# Mutational analysis of a minibinder against a two-component response regulator

The target is a two-component system response regulator from Candidatus Omnitrophica bacterium CG11_big_fil_rev_8_21_14_0_20_42_13, possibly a single domain of it.

Target sequence: MTDKKRILIVEDEKAMVDMLTIRLAKDGNYEIISAYDGQEGLQMAQKQNPDLIILDLMLPKLDGYKVCRMLKFSDIHKNIPIIIYSARTQEHDKKLAQECGADAYIPKTLGQSVLVDKIKKILSS

Starting minibinder (90 residues): MRRRRRRDFEIDDDGTIRFYGSRPSPFSLVIRIFRALIEDLFGFDDDDLDKMQSLVIAAKEGKKSPDEIMKELDDFLKSWYRRRRRRRRR

Predicted complex (target, then binder):
């Protein structure tokens, strides 16, 4: 297997996944796995047991709130850190992110450096 | 080397977009161009990646007008290609 930390990115836009992957490669030796809808994301989280999940909220098939909630209510998977990384910044979206048990909520509008710093803090502890 | 699918636009060496026939939507254009730049393997600094992310979001969500999207895309390409040329001269 690998000595690398495994990060699952769940994001429906491939260009966004690729840009995040480029950014993360600069800051660490990570194994990046990707899912492009919520159902795939949930299945991969359960089967691949990543060390951290970056989760968009607006996903086809199964929205990110449901993915987060289902993982966090599972005794087996609840300890996988989940960072919600979303373009949605309204009060309703923040409340749902808190209620689903996410470990962090980071607006995409803050740029990628905030996300990268949070990933490093979580994975180095 | 088959070009039949590259009929609606090209990008010049200075970052200028040239259109042939009908223009793609701003979102489609942003995605196709950024995919091409990523495949070119030329590096991106962190500011590049932040601008690219912001533009994809704006184009996808419709938060900016088509004209605003096109201006930002043009500005990004001009800056990126200028740095690419300067780096090759060193």
């Amino acid at each position: 297997m690998t000595d690398k930390k495994r990060i699952l990115i769940v994001e429906d836009e491939k260009a966004m996944v690729d840009m995040l992957t480029i950014r993360l490669a600069k800051d660490g030796n990570y194994e990046i796995i990707s899912a492009y809808d919520g159902q795939e994301g949930l299945q991969m989280a359960q089967k691949q047991n990543p060390d951290l999940i970056i989760l968009d909220l607006m996903l086809p098939k199964l929205d990110g709130y449901k993915v987060c909630r289902m993982l966090k209510f599972s005794d087996i998977h609840k300890n996988i850190p989940i960072i919600i990384y979303s373009a949605r910044t309204q009060e309703h979206d923040k409340k749902l992110a808190q209620e689903c048990g996410a470990d962090a909520y980071i607006p995409k509008t803050l740029g990628q450096s905030v996300l990268v710093d949070k990933i490093k803090k979580i994975l180095s502890s | 080397m088959r070009r039949r699918r590259r009929r609606d636009f090209e990008i010049d060496d200075d970052g200028t977009i040239r259109f042939y026939g009908s223009r793609p939507s701003p979102f489609s254009l942003v995605i196709r161009i950024f995919r091409a730049l990523i495949e070119d393997l030329f590096g991106f600094d962190d500011d590049d990646l932040d601008k690219m992310q912001s533009l994809v979001i704006a184009a996808k969500e419709g938060k900016k007008s088509p004209d605003e999207i096109m201006k930002e895309l043009d500005d990004f390409l001009k800056s990126w290609y200028r740095r690419r040329r300067r780096r090759r001269r060193r």

The site centers on a target helix that presents nonpolar M16, M19 and I22 among charged K14, D18, R23 and K26, with E13 just before it. Nearby lie Y85, A87 and the stretch from K108 to S113. The binder meets this surface with two helices, the first carrying I31, R35 and I38 and the second running through D46 to K60, and with the loop between them.

All structures and binding effects here come from computer models, not from measurement. Each design is compared with the parent, the best design up to that point.

## Design 1: D45->I + D46->S + V56->T + K60->R

Binder D45 grazes target K26, D46 forms salt bridges with target R23 and K26, V56 rests on target M16, and K60 pairs with target D12. Computationally, the mutant binds far less well than the parent. It has no reliable placement on the target, so the loss cannot be traced to any one mutation.

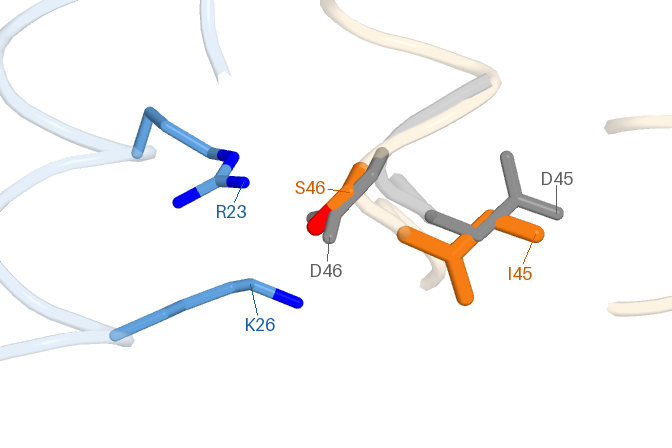
D46->S and D45->I near target R23 and K26, with old side chains gray, new ones orange and target residues blue. Dashes in these pictures mark polar contacts in a single prediction; only those that persist from model to model count as bonds in the text.

## Design 2: F44->L + D46->L + Q53->M + I57->T

Binder F44 lies against target I22, D46 pairs with target R23 and K26, and I57 contacts target K108. Binder Q53 hydrogen-bonds to target Y85, Q112 and the K108 backbone. Predicted binding is greatly diminished, and no convincing complex emerges. Methionine cannot reproduce the glutamine's hydrogen bonds, which may contribute.

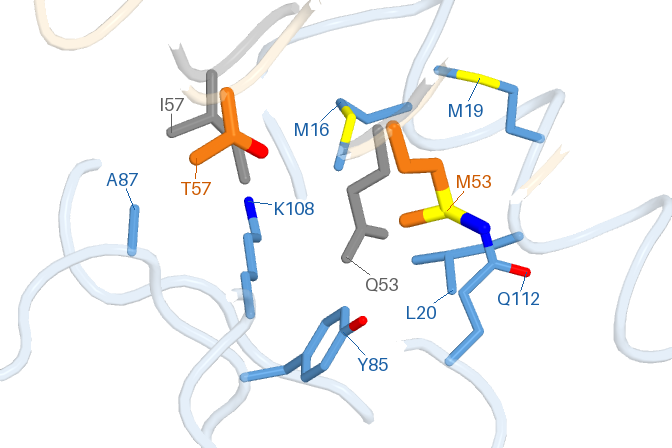
Q53->M and I57->T with target M16, Y85, K108 and Q112.

## Design 3: F27->L + V56->F

Binder F27 only brushes target E13, and V56 sits on target M16. With these mutations, computed affinity holds, and the parent is kept. F56 reaches both target E13 and M16, and binder F34 settles against target A15, D18 and M19. Binder I31, F44 and L49 each give up some packing, so gains and losses may cancel.

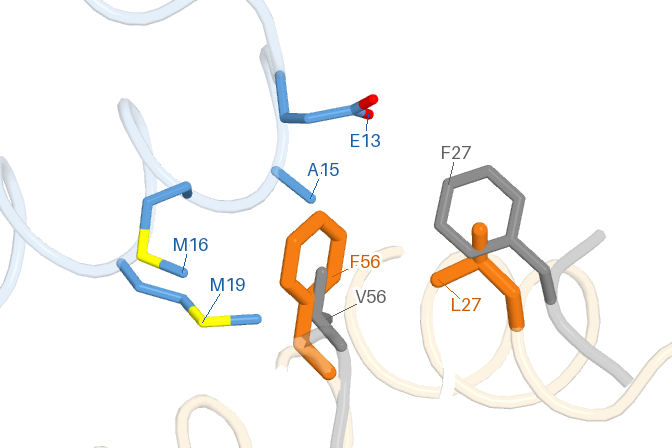
V56->F and F27->L with target E13, A15, M16 and M19.

## Design 4: D46->E + D50->V

Binder D46 pairs with target R23 and K26, while D50 accepts a hydrogen bond from the target Q112 backbone. The variant's affinity is estimated to be far lower than the parent's, and its binding geometry is uncertain. Glutamate keeps the charge at 46, but valine has no acceptor to offer at 50, a plausible cost.

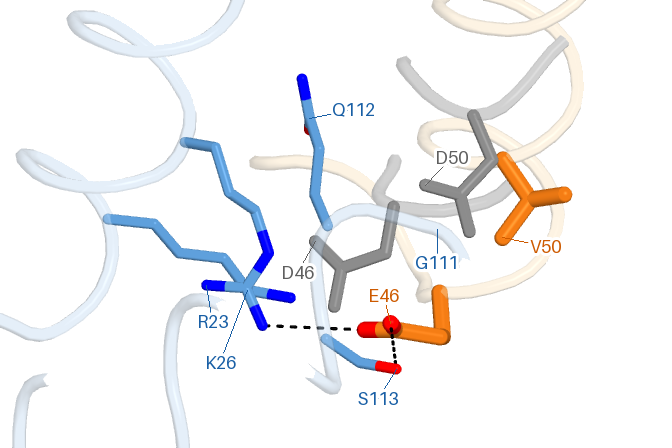
D46->E and D50->V with target R23, K26 and Q112.

## Design 5: I38->T + D45->S

Binder I38 lies against target D18 and I22, and D45 is at the fringe of target K26. The predicted consequence for complex formation is a gain, and this design becomes the parent. T38 keeps the packing and adds a hydrogen bond to target D18, while S45 remains peripheral. Binder R35 now forms a salt bridge with target E13 and no longer crowds the like-charged target K14. Threonine, with both a methyl and a hydroxyl, probably suits this half-polar patch, although its effect is not isolated.

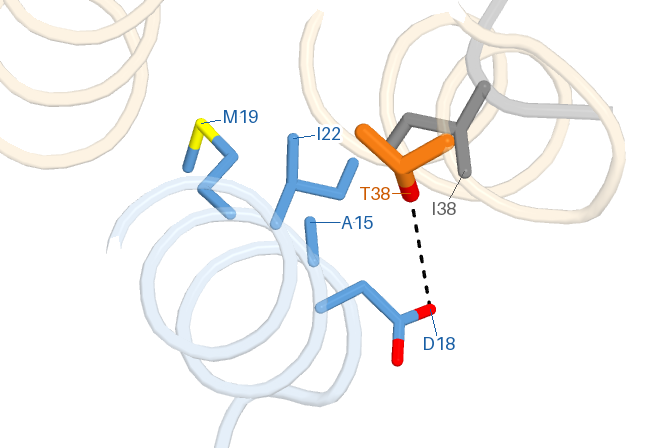
I38->T with target A15, D18, M19 and I22.

## Design 6: R35->P + F44->E + M52->S + Q53->M

Binder R35 pairs with target E13, F44 and M52 cover target I22 and M19 respectively, and Q53 hydrogen-bonds around target Y85. In the model, this mutant compares very unfavorably with the parent and finds no dependable pose. Proline may disrupt the first helix, and the other mutations remove nonpolar surface or hydrogen-bonding groups.

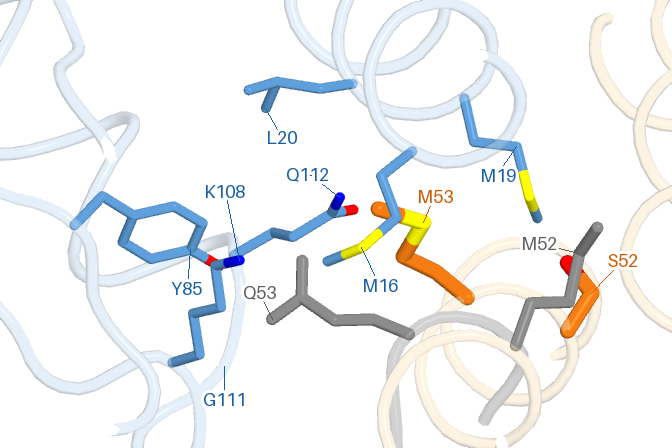
Q53->M and M52->S with target M16, M19, Y85 and Q112.

## Design 7: D50->Y + E61->L

Binder D50 bonds to the target Q112 backbone, and E61 lightly touches target A87. Modelled binding falls sharply, with no well-defined complex. Since E61 makes so little contact, the likelier cause is replacing a compact carboxylate with a bulky ring at 50.

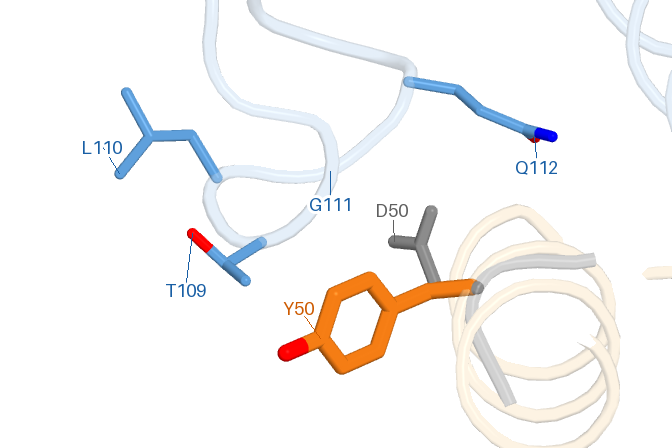
D50->Y beside target T109, L110, G111 and Q112.

## Design 8: R35->L + D46->K

Binder R35 forms a salt bridge with target E13, and D46 does so with target R23 and K26. As a result of these mutations, expected affinity decreases steeply, and the binder's position is unresolved. Leucine cannot pair with an acid, and lysine would bring positive charge to an already basic patch.

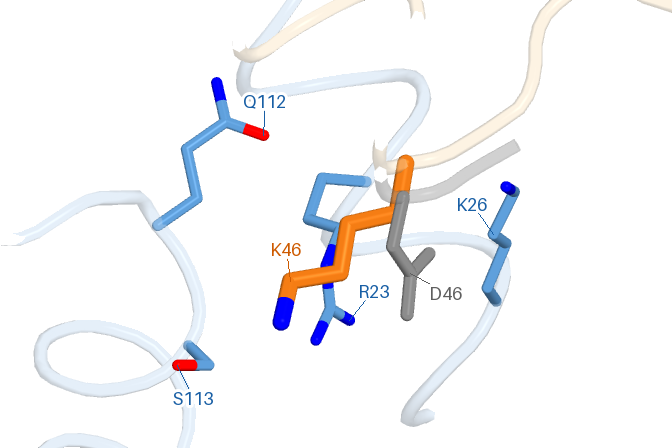
D46->K laid onto the parent's pose, with target R23, K26, Q112 and S113.

## Design 9: I31->M + F34->L + D46->E + L49->N

Binder I31 contacts target E13, F34 skims target A15, D46 pairs with target R23 and K26, and L49 spans target M19, I22 and R23. Estimated affinity is far below the parent's. M31 keeps its contact, L34 meets target A15 and M19, and E46 pairs with target R23 and bonds to S113. N49, however, makes only glancing contacts, and the polar links from binder R35 and T38 disappear. Losing leucine from the nonpolar center is a likely contributor.

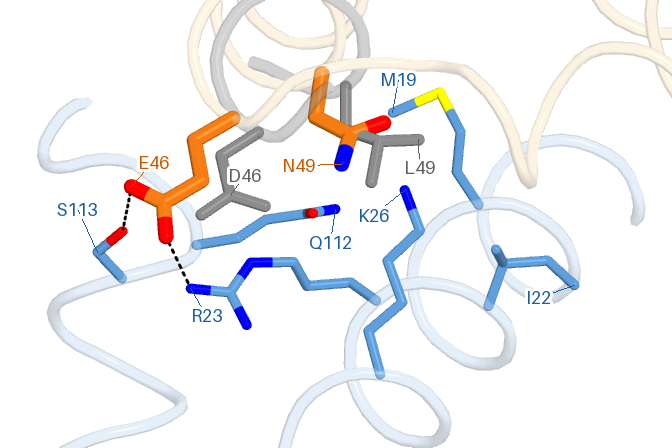
L49->N and D46->E with target M19, I22, R23 and S113.

## Design 10: F44->L + D46->A + D50->E + M52->L

Binder F44 contacts target I22 and bonds through its backbone to K26, and D46 pairs with target R23 and K26. Binder D50 bonds to the target Q112 backbone, and M52 covers target M19. The computed result is a gain in binding, and this design becomes the parent.

E50 keeps the backbone hydrogen bond and adds packing against target G111 and Q112, perhaps thanks to its extra length. L44 retains the bond to target K26, L52 stays on target M19, and binder F34 closes on target D18 and M19. A46 still touches target R23 but forms no salt bridges, and the polar links from binder R35 and T38 are lost. These interactions thus appear dispensable here, though no single mutation can be credited with the gain.

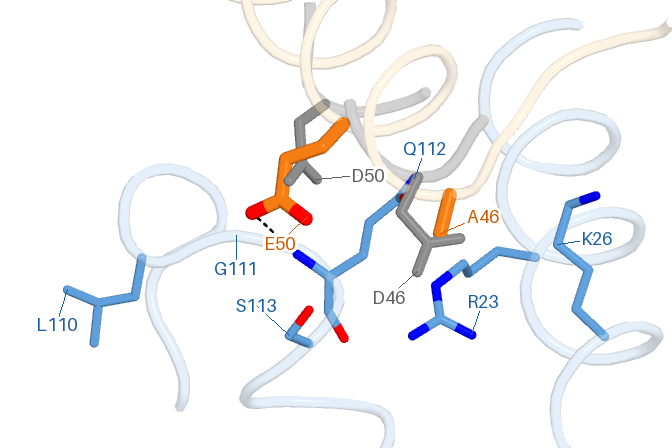
D50->E and D46->A with target R23, K26, G111 and Q112.

## Design 11: D13->E + I31->A

Binder D13 has no persistent contact with the target, while I31 now rests on target A15. Computationally, the mutant binds much less favorably than the parent. The binder's new E13 also makes no lasting contact, and A31 scarcely reaches target A15. Lost bulk at 31 is the likelier cause, though an effect on the binder's own fold is possible.

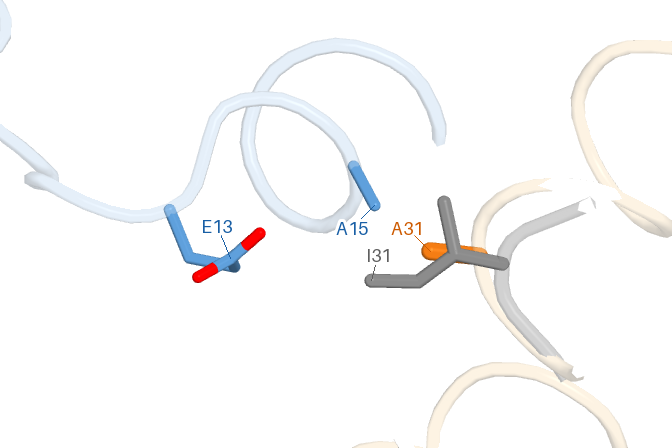
I31->A with target E13 and A15.

## Design 12: F27->W + L44->G

Binder F27 is marginally in contact with target E13, and the L44 backbone bonds to target K26. Predicted binding is strongly diminished, and no trustworthy pose is found. Glycine could still make that bond, so the contacts do not explain the result. A looser loop or crowding by tryptophan might.

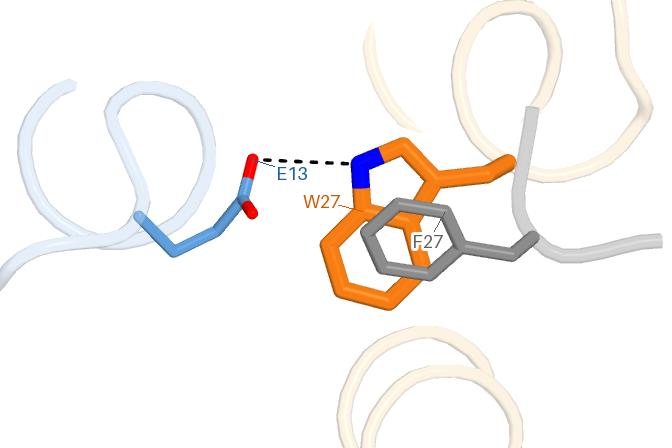
F27->W near target E13.

## Design 13: S45->I + A46->R

Binder S45 lies at the edge of target K26, and A46 sits against target R23. With this pair, modelled affinity drops markedly, and the docking becomes uncertain. Arginine at 46, like lysine earlier, may be repelled by target R23 and K26, although I45 has also appeared only in a design predicted to be much weaker.

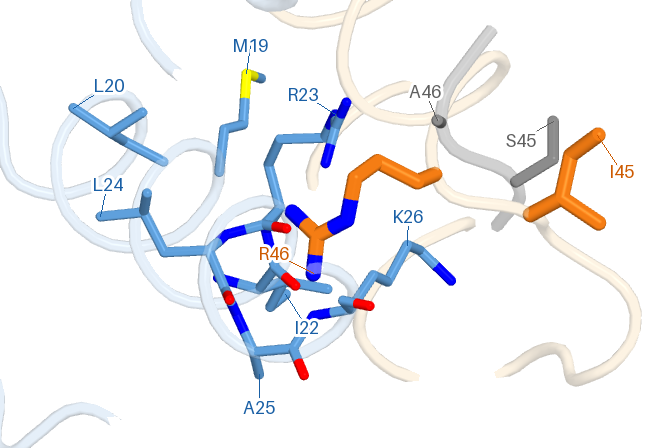
A46->R and S45->I laid onto the parent's pose, with target I22, R23 and K26.

## Design 14: F34->I + V56->L

Binder F34 lies across target D18, M19 and I22, and V56 contacts target M16. The variant's affinity is estimated to be higher than the parent's, and it becomes the new parent. I34 fits against target A15 and M19, while L56 lightly touches target E13, A15, M16 and M19. Binder I31 shifts to target E13 and T38 regains target D18, but L52 loosens from target M19 and K60 loses its salt bridge. The smaller residue at 34 may let the helices seat differently, though the contacts give no clear explanation.

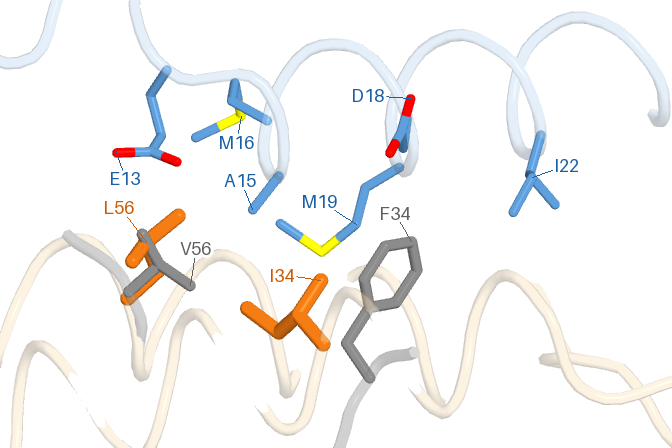
F34->I and V56->L with target A15, M16, D18 and M19.

## Design 15: L49->Q + E50->I

Binder L49 contacts target M19, I22, R23 and K26, and E50 hydrogen-bonds to target Q112 and S113. The predicted consequence is a large loss of binding, with no credible pose. The mutations put a polar group on the nonpolar patch and a hydrocarbon against hydrogen-bond donors, and either could be costly.

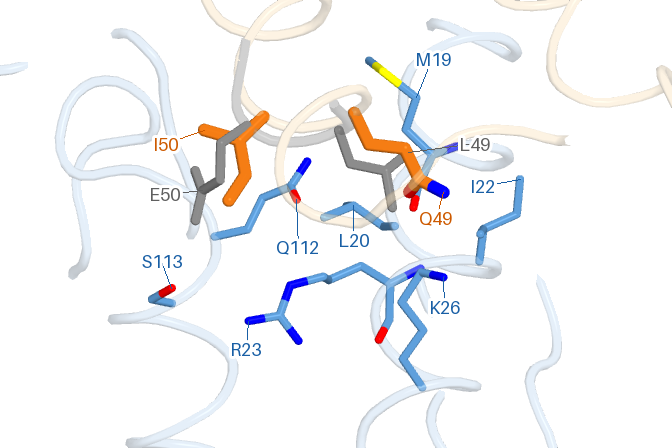
L49->Q and E50->I laid onto the parent's pose, with target M19, I22, Q112 and S113.

## Design 16: E50->S + I57->T

Binder E50 engages target G111, Q112 and S113, and I57 lies against target M16, A87 and K108. In the model, this mutant binds far more weakly than the parent. S50 and T57 make only faint contact, and binder L49 loses its backbone bond to target Q112. Serine is probably too short to replace glutamate, and threonine offers less nonpolar surface than isoleucine.

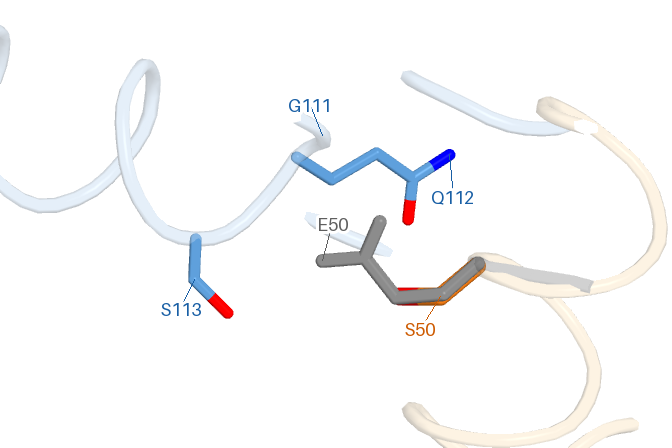
E50->S with target G111, Q112 and S113.

## Design 17: T38->I + A46->M + L52->K + Q53->L

Binder T38 contacts target D18 and I22, A46 meets target R23, and L52 grazes target M19. Binder Q53 bonds to target Y85, K108 and Q112. Expected binding is greatly reduced, and the complex is poorly defined. Leucine removes the amide at 53 and lysine puts charge near target M19, but their effects cannot be separated from the others.

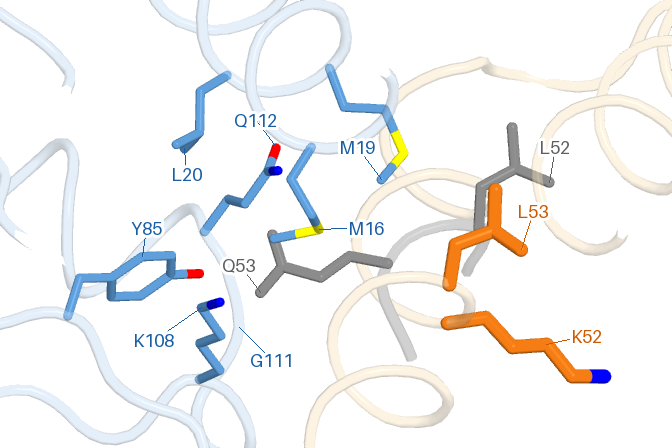
Q53->L and L52->K with target M16, M19, Y85 and Q112.

## Design 18: L56->M + I57->V

Binder L56 makes light contacts around target M16, and I57 touches target M16, A87 and K108. After these mutations, computed affinity is essentially unchanged, and the parent is kept. M56 lies more firmly on target M16 and M19, whereas V57 retains only target K108, so the changes may offset each other.

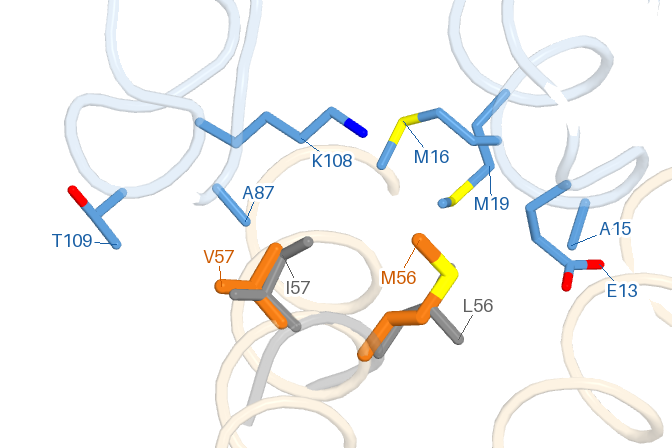
L56->M and I57->V with target M16, M19, A87 and K108.

## Final design

Design 14 is the best overall and carries F34->I + I38->T + F44->L + D45->S + D46->A + D50->E + M52->L + V56->L. It is predicted to bind far better than the starting design, through a confidently modelled interface.

Final sequence: MRRRRRRDFEIDDDGTIRFYGSRPSPFSLVIRIIRALTEDLFGLSADDLEKLQSLLIAAKEGKKSPDEIMKELDDFLKSWYRRRRRRRRR

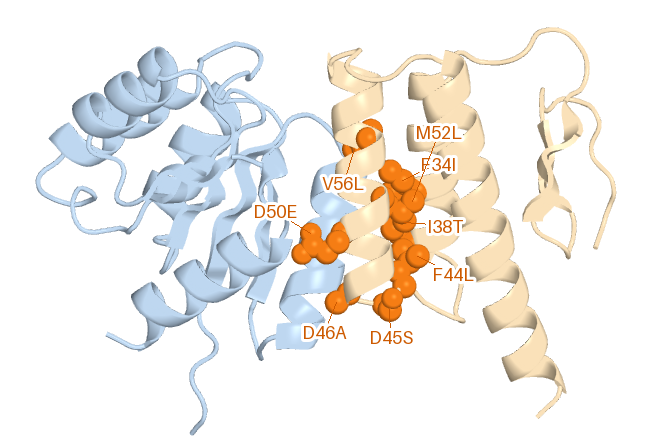
The final complex, with the target pale blue, the binder pale orange and side chains that differ from the start as orange spheres.

## What the target wants from a binder

The predictions favor nonpolar cover of the target helix beside a cluster of hydrogen bonds. Every design combines mutations, so preferences at single positions remain inferences.

The polar cluster rests on binder positions 50 and 53. The models favor an acid at 50, glutamate in the best design, facing the target Q112 and S113 backbone. At 53 they favor glutamine, bonding to target Y85, K108 and Q112. Every design lacking either feature is predicted to be far weaker.

For packing, the models favor leucine at binder 49 over target M19 and I22, and isoleucine at 31 and 34 along target E13, A15 and M19. Isoleucine or valine suits 57, near target K108, and threonine suits 38, between target D18 and I22. Position 56 accepts several hydrophobic side chains. Alanine suffices at 46, and the best design needs none of the starting salt bridges from 46 or 60.

The predictions argue against positive charge at binder 46, polar residues at 49, 52 or 57, alanine at 31, proline at 35 and glycine at 44.